Shaping a minibinder against a glycosyltransferase 61 domain

A phenylalanine at the end of a target helix is the landmark of this site, with a valine beside it, acidic residues nearby and a set of largely nonpolar strands further along. The target is a glycosyltransferase 61 catalytic domain-containing protein from Lamiales, and its partner is a 72-residue minibinder. All structures and binding outcomes here are computed, not measured.

Target sequence: MNEAQIADMGRNMGFDVVVREMDWNVLKVAQFVNSFDVMMGVHGAGLTNMVFLPERAVLIQIIPFGLDLLAKSFYQLPANDMEFRYLEYNVSLNESSLLGKYPVHSEFYRAPVGVQNKGWHGFRSVYMDNQDVNLDLTNFRETLLKALKLLSS

Starting binder: SMFMNAKSVEDVDRLAKKRYYEAGRRRGMSEAEAEAYADEMLEPVKKYAGKGSFVTLGRPTPEQEAEIKRRQ

Structure prediction before any mutation:
């Protein structure tokens, strides 16, 4: 993902942006995450840290192509129940490395849930392990603007 | 803020479990169902929290910024 460009855009919009790849003990991470009012990340294990966000925080889940059902069950539903202000960015095929990888009418584009139902290992390989995303900054800026509006309310 | 005052990993685990328990209750789970849900959701927290990549955004209060610096 184009983290540096997204972080620069966030800073220009007035966010105090910290991009982290962590190997901290959980006490340190919980206290660190609890000090921020917005968290964003691509759907994945790193979003588990959302449990440490303060009450009424904004959570932004970036959802790679084909991961909608997992995003709902693992993060969207718990986030709403924890009373976070939840936003999501659905990655289009044009923003995904999956574009052009398979025949145009492939089940991989047409019905990712059908692929999931046929086998977890194959589904994980295509959509999690071998999908890279490069967000359209103009489109993603709109999601960050929504986050700013929520913080102001 | 419930996590800023945590003193141990056990405190963090207890507070995270409580947060998932309360989330399950809001979703309409019974006490027993919410307890089981919280235990299930706590397993990824124990395994993955403090690891992986994410972006934090926000405007920490001056007090929170000072606390973060003291713990680094």
């Amino acid at each position: 993902m184009n983290e540096a460009q997204i972080a620069d855009m966030g800073r220009n919009m007035g966010f105090d942006v910290v991009v982290r790849e962590m190997d901290w003990n959980v006490l340190k991470v919980a206290q660190f995450v609890n000090s921020f009012d917005v968290m964003m990340g691509v759907h994945g294990a790193g979003l588990t840290n959302m449990v440490f966000l303060p009450e009424r925080a904004v959570l932004i889940q970036i959802i790679p192509f084909g991961l909608d059902l997992l995003a709902k069950s693992f993060y969207q539903l718990p986030a709403n129940d924890m009373e976070f202000r939840y936003l999501e960015y659905n990655v289009s095929l044009n923003e995904s490395s999956l574009l052009g990888k398979y025949p145009v009418h492939s089940e991989f584009y047409r019905a990712p849930v059908g692929v999931q139902n046929k086998g977890w290992h194959g589904f994980r390989s295509v959509y999690m392990d071998n999908q890279d995303v490069n967000l359209d900054l103009t489109n993603f800026r709109e999601t960050l603007l929504k986050a700013l509006k929520l913080l102001s309310s | 803020s419930m996590f800023m005052n945590a003193k141990s990993v056990e405190d963090v685990d207890r507070l995270a479990k409580k947060r998932y328990y309360e989330a399950g209750r809001r979703r309409g789970m019974s006490e027993a169902e919410a307890e089981a849900y919280a235990d299930e959701m706590l397993e990824p927290v124990k395994k993955y929290a403090g690891k992986g990549s994410f972006v934090t955004l926000g405007r920490p209060t001056p007090e929170q910024e000072a606390e973060i610096k003291r713990r680094q």

The binder's first two helices lie against the region around target Phe52, and its strand pairs with the target's strands. Each mutant is compared with the reference, the best design so far, which is initially the starting binder.

We begin with Arg19Trp, in the first helix. The arginine hydrogen-bonds to the backbone of target Val51 and Leu53 and rests against Val51, Met82 and Phe84. The predicted binding outlook is strongly negative. The mutant cannot be placed reliably on the target, so its contacts are unknown. A rigid indole probably cannot replace a slender side chain tipped with several hydrogen-bond donors.

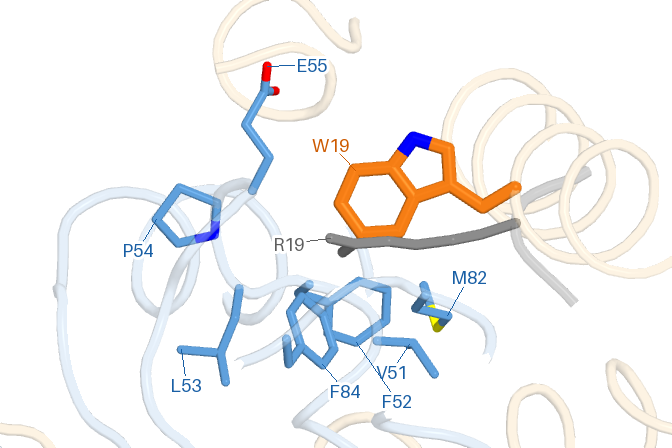
Arg19Trp, with the old side chain gray, the new one orange and target residues, including Val51, Leu53 and Met82, blue. Throughout, dashed lines are the polar contacts of just the one model drawn; the text follows the consensus of the predictions, so the two can differ.

Phe54Tyr alters the loop before the binder's strand, where the ring meets target Met22, Val33, Met39 and Asn49. Per the model, binding moves neither up nor down. Tyrosine keeps the same partners, so its hydroxyl appears to be tolerated without adding anything. Phenylalanine stays.

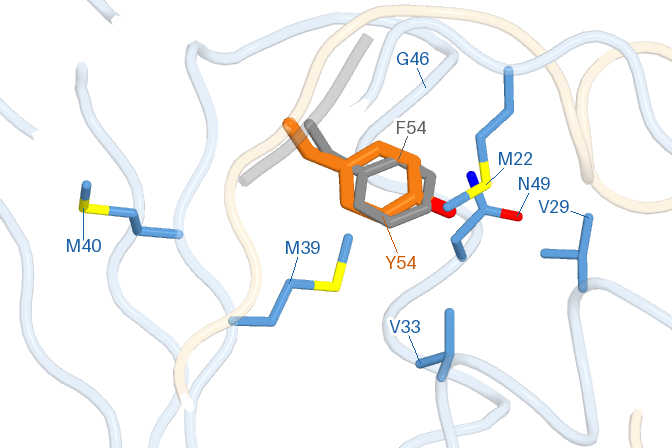
Phe54Tyr among target Met22, Val33, Met39 and Asn49.

Lys7Arg changes an early loop residue that only grazes target Leu27. If the binder takes it on, engagement is expected to be preserved. Arginine is just as peripheral, and the loss of a salt bridge between binder Arg26 and target Glu83 carries no evident cost.

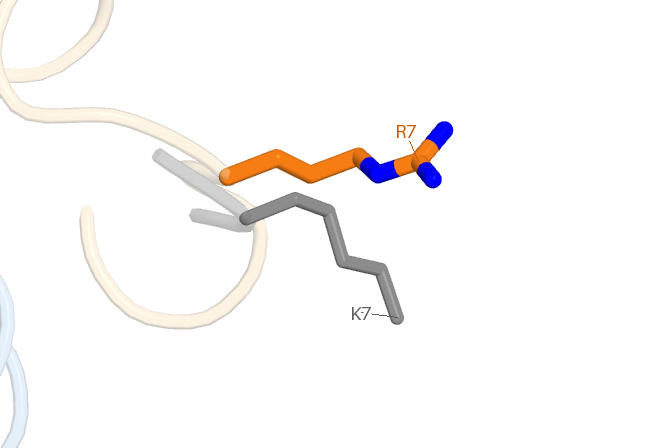
Lys7Arg, with no target residue near enough to draw.

Leu57Phe lies in the strand, where leucine touches target Phe15, Val17, Val38 and Met40. The computed outlook for binding is neutral. The ring trades target Met40 for Leu144, and the backbone bonds to target Asp37 as well as Val38. This patch seems to accept either hydrophobic shape, and leucine is retained.

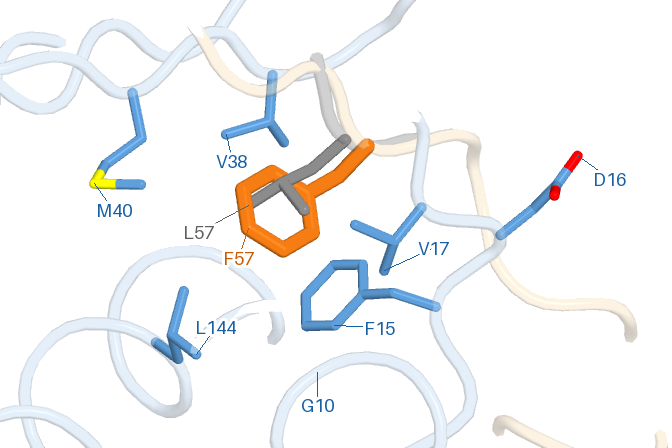
Leu57Phe beside target Phe15, Val17, Val38, Met40 and Leu144.

Thr56Val changes the neighboring strand position. Threonine touches target Phe36 and hydrogen-bonds to the backbone of target Val18 through both its main chain and its hydroxyl. Relative to the reference, modelled binding moves upward. Valine keeps the main-chain bond and contacts target Val18, Phe32, Phe36 and Met39. A methyl in place of the hydroxyl probably suits these nonpolar surroundings while preserving the branched shape that strands favor. This mutant becomes the reference.

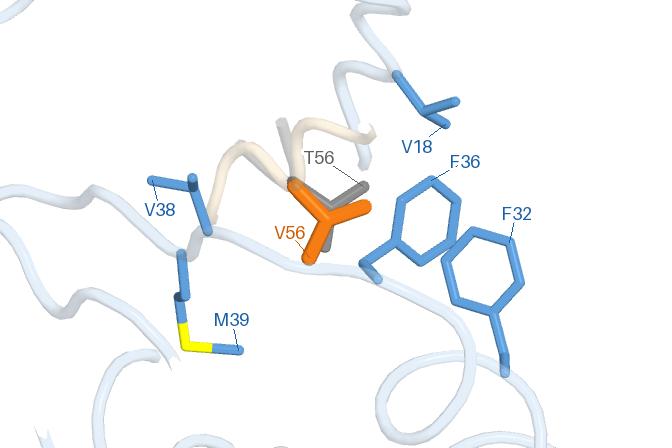
Thr56Val with target Val18, Phe32, Phe36 and Met39.

Lys7Glu reverses the charge of the loop residue that brushes target Leu27. With this substitution, engagement is predicted to hold steady. Glutamate also makes only glancing contact, suggesting that charge matters little here. It is not carried forward.

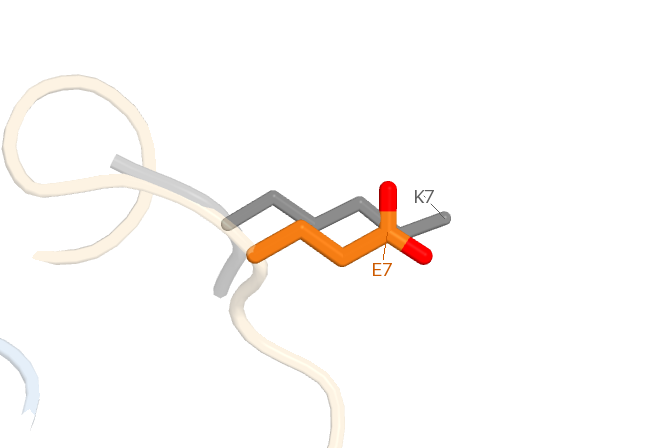
Lys7Glu, with no target residue within drawing range.

Ser53Pro affects the loop leading into the strand, where serine lightly touches target Arg20, Glu21 and Gly46. The predicted binding outlook is positive. Proline itself only skims target Gly41 and Val42, but contacts shift elsewhere: binder Pro44 takes over target Thr48 from binder Val45, and binder Gly50 loses a backbone bond to target Trp24. Proline may help by restricting the loop's shape, though the contacts do not establish this. The reference now carries Ser53Pro + Thr56Val.

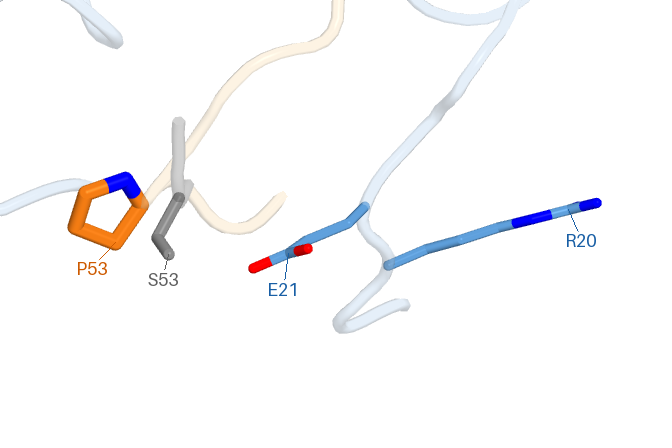
Ser53Pro near target Arg20 and Glu21.

Gln72Asn shortens the binder's terminal residue, which has no lasting contact with the target. In the model, binding neither rises nor falls. Asparagine finds no stable partner either, as might be expected away from the interface, and the reference stands.

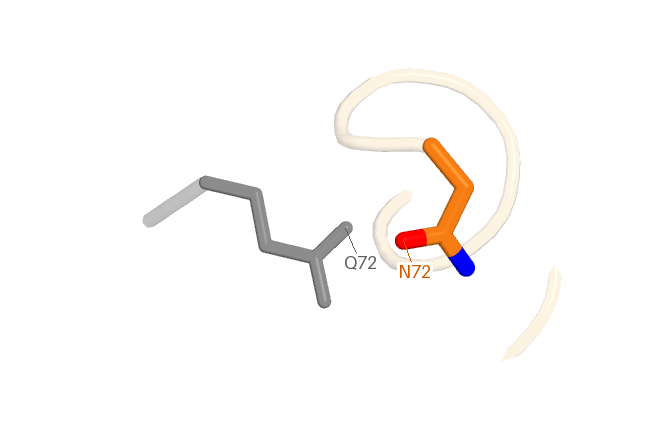
Gln72Asn, with the old binder overlaid on the new pose and no target residue close enough to show.

Phe54Met replaces the ring that now rests on target Met22, Met39 and Asn49. If the binder adopts it, predicted engagement is impaired. Methionine reaches the same residues and its backbone bonds to target Arg20, but binder Tyr48 and Lys51 lose their backbone bonds to target Asn49. Since tyrosine is tolerated, a rigid aromatic ring may support this loop better than a flexible chain does.

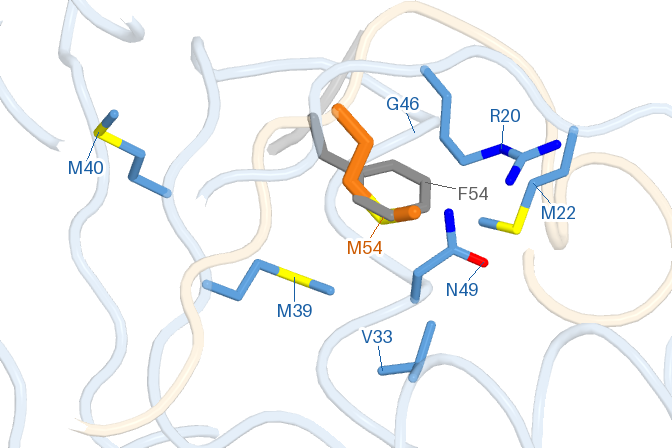
Phe54Met with target Arg20, Met22, Met39 and Asn49.

Ala16Leu enlarges a first-helix residue that sits against target Val51. The modelled binding outlook is sharply negative. Leucine also reaches target Met82, but binder Arg19 and Tyr20 no longer pack against target Val51. The added bulk probably displaces its neighbors, so a new hydrophobic contact need not be a net gain.

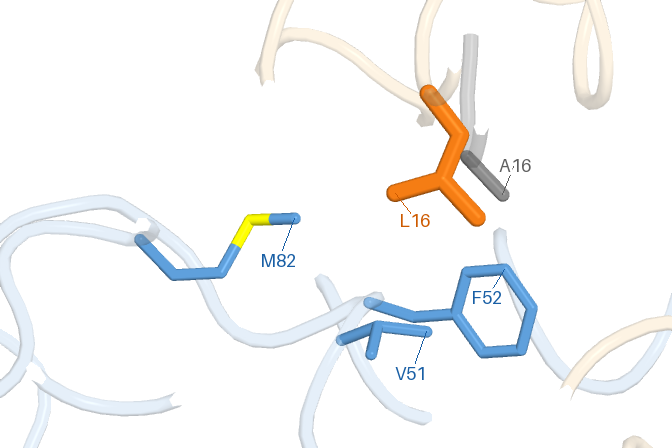
Ala16Leu facing target Val51, Phe52 and Met82.

Ala23Ile comes two turns along the same helix, where alanine touches target Asp81. Per the model, binding moves far downward. Isoleucine adds target Met82, while binder Arg27 loses its packing against target Asp81. The helix seems to need a small residue for close approach, and isoleucine's branching is also less favorable in helices.

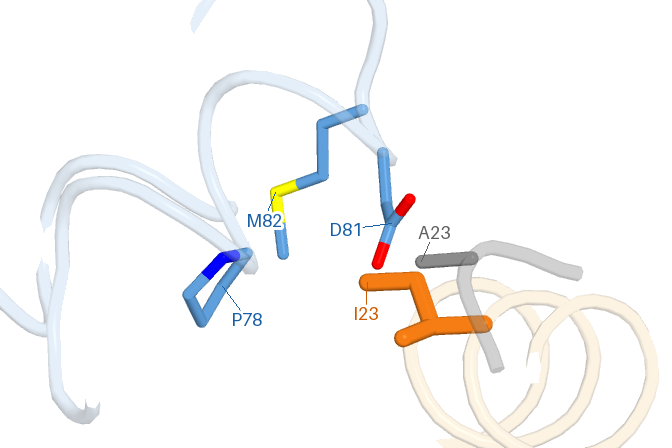
Ala23Ile beside target Pro78, Asp81 and Met82.

Arg59Tyr sits just past the strand. Arginine leans on target Leu151, and its backbone bonds to target Asp37. With tyrosine in place, engagement is expected to be preserved. Only a faint contact with target Asp37 remains, which suggests that the arginine's interactions are dispensable or offset elsewhere. The reference is unchanged.

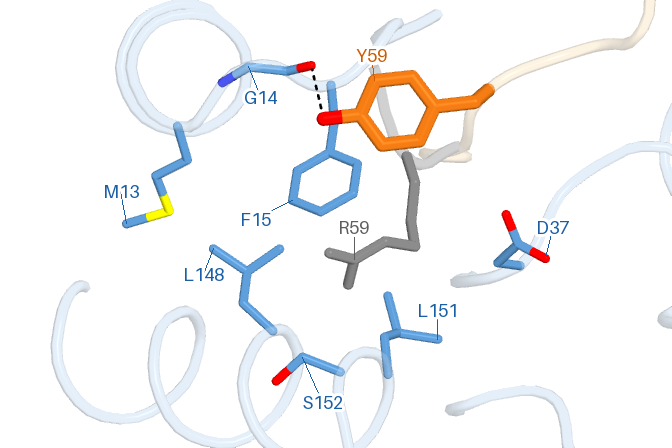
Arg59Tyr near target Asp37, Leu148 and Leu151.

Gln64Phe lies in the third helix, at a position with no consistent target contact in the reference. The computed binding outlook is negative. The ring finds target Leu148, but binder Tyr48 and Lys51 lose their bonds to target Asn49, and binder Phe54 leaves target Met22. Making the new contact may pull the binder away from a better arrangement.

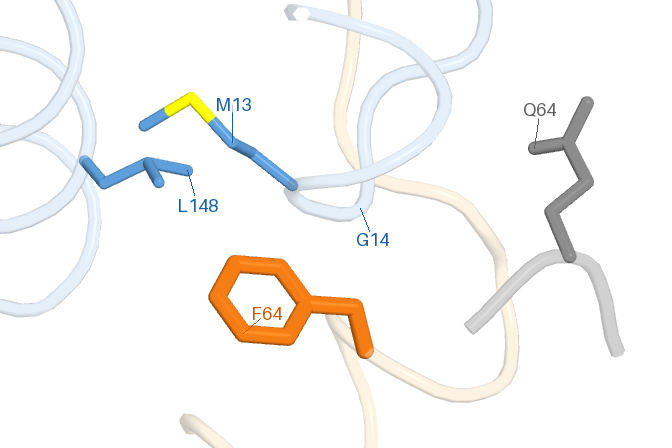
Gln64Phe with target Met13, Gly14 and Leu148, the old binder overlaid on the new pose.

Val45Tyr changes a second-helix residue lying against target Val51 and Phe52. Modelled binding stays level with the reference. Tyrosine keeps both partners while nearby contacts are gained and lost. There appears to be room for a ring but no net benefit, so valine remains.

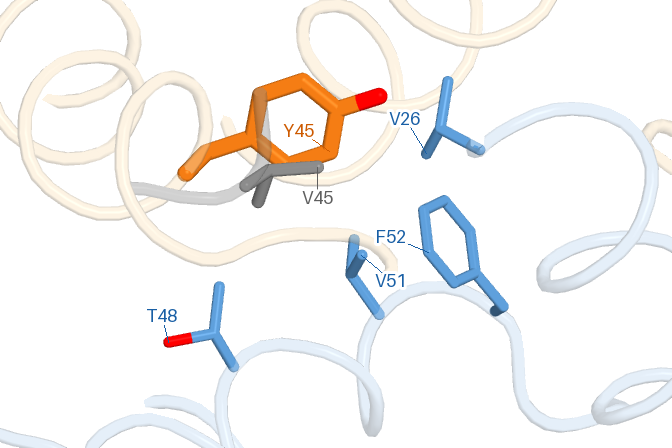
Val45Tyr with target Val26, Thr48, Val51 and Phe52.

Val12His returns us to the first helix, where valine nestles among target Val26, Leu27, Ala30 and Phe52. If the binder takes on histidine, engagement is predicted to be severely impaired. Histidine has the same neighbors, but binder Phe3 and Val45 both lose target Phe52. A larger, polar ring probably disrupts this hydrophobic cluster.

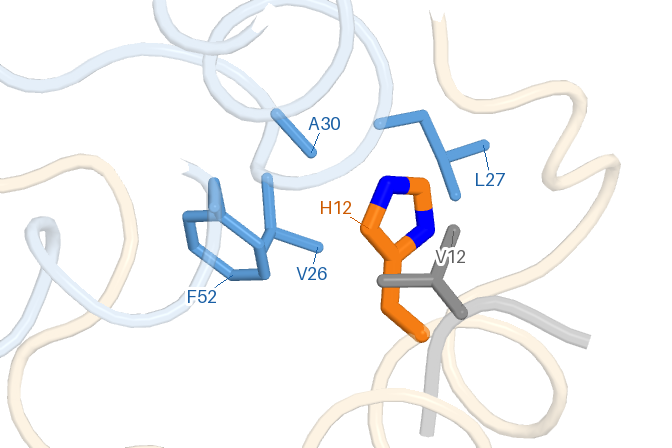
Val12His among target Val26, Leu27, Ala30 and Phe52.

Ala49Lys is in the loop after the second helix, where alanine contacts target Val26. The predicted outlook for binding is strongly negative. Lysine merely brushes target Trp24, Asn25 and Val26, and binder Tyr48 and Lys51 lose their bonds to target Asn49. A long, charged side chain likely keeps the loop from seating.

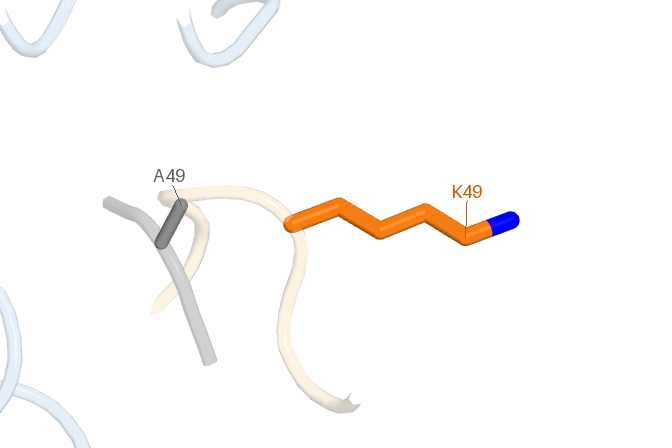
Ala49Lys, with the old binder overlaid on the new pose and no target residue near enough to draw.

Val56Ile adds one carbon to the strand residue that touches target Phe32 and Phe36 and pairs with target Val18. According to the model, binding moves downward. Isoleucine instead contacts target Ile6, Val19 and Met40, and its backbone pairs with Met40, implying a shifted strand. Taken with threonine, this suggests that the original niche prefers a nonpolar residue of valine's size.

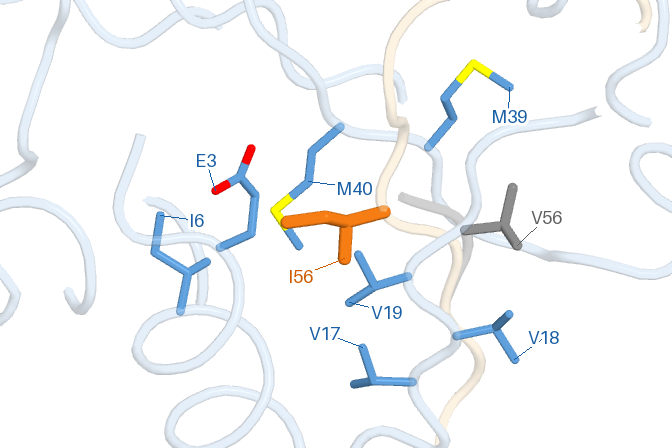
Val56Ile with target Ile6, Val18, Val19 and Met40.

Gly50Ala adds a methyl to a loop residue whose backbone bonds to target Met22 and Asn49. With this substitution, engagement is expected to weaken. Alanine loses those bonds and only skims the target around Met22 to Val26, while binder Ala49 gains a bond to target Asn49 as binder Tyr48 and Lys51 lose theirs. Glycine may permit a bend or close approach that alanine cannot.

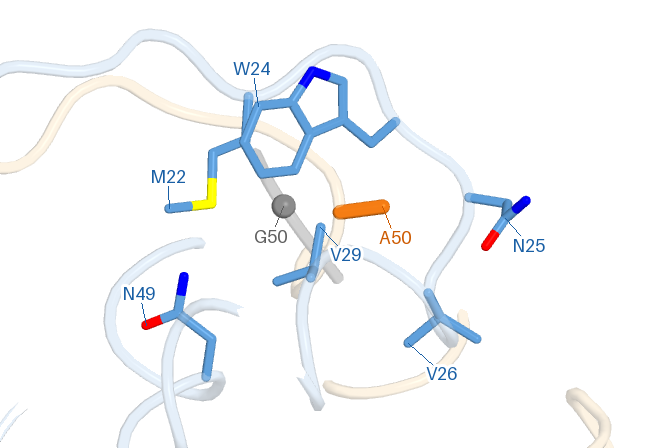
Gly50Ala near target Met22, Trp24, Val26 and Asn49.

Arg19Leu replaces the arginine that bonds to the backbone of target Val51 and Leu53 and lies along Val51, Met82 and Phe84. The modelled binding outlook is strongly negative. Leucine retains only target Met82, and binder Ala16 loses target Val51. With tryptophan also faring badly, the position probably needs arginine's reach and hydrogen bonding together.

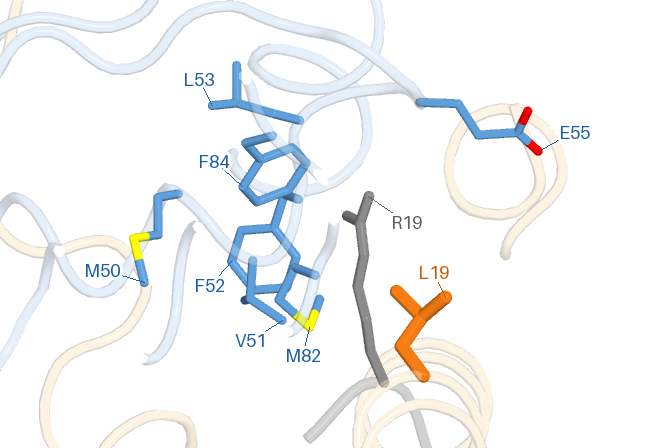
Arg19Leu with target Val51, Leu53, Met82 and Phe84.

The best design overall is Ser53Pro + Thr56Val. It is predicted to bind far better than the starting binder, and its interface is modelled with confidence.

Final binder: SMFMNAKSVEDVDRLAKKRYYEAGRRRGMSEAEAEAYADEMLEPVKKYAGKGPFVVLGRPTPEQEAEIKRRQ

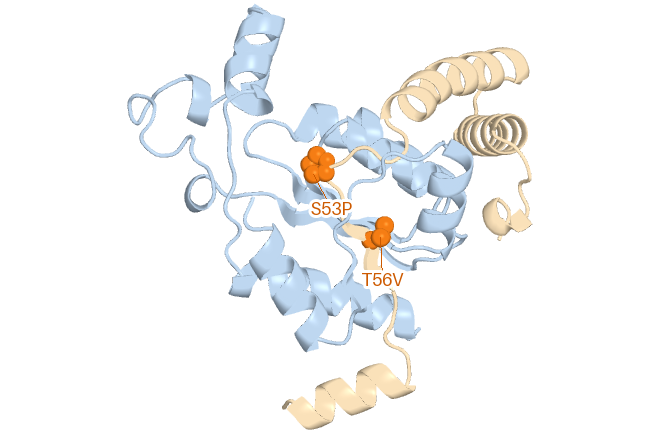
The final complex, with the target pale blue, the binder pale orange and the side chains of binder Pro53 and Val56 as orange spheres.

Along the binder's first helix, the predictions favor a close fit: a compact hydrophobic residue at position 12 against target Phe52, alanines at 16 and 23, and arginine at 19 to reach the target backbone. In the loop before the strand, they favor alanine at 49, glycine at 50, proline at 53 and an aromatic ring at 54. Several poorer mutants lose this region's backbone bonds to target Asn49, although the neutral Val45Tyr indicates that the bond from binder Tyr48 can be spared. The strand does best with valine at 56 and accepts leucine or phenylalanine at 57.

The substitutions tried at binder positions 7, 45, 59 and 72 make little predicted difference. What the predictions advise against is extra bulk where the first helix and loop approach the target, polar side chains at 12 or 56, removal of the arginine at 19, and larger hydrophobic residues, as at 56 and 64, that gain new contacts at the expense of the existing fit.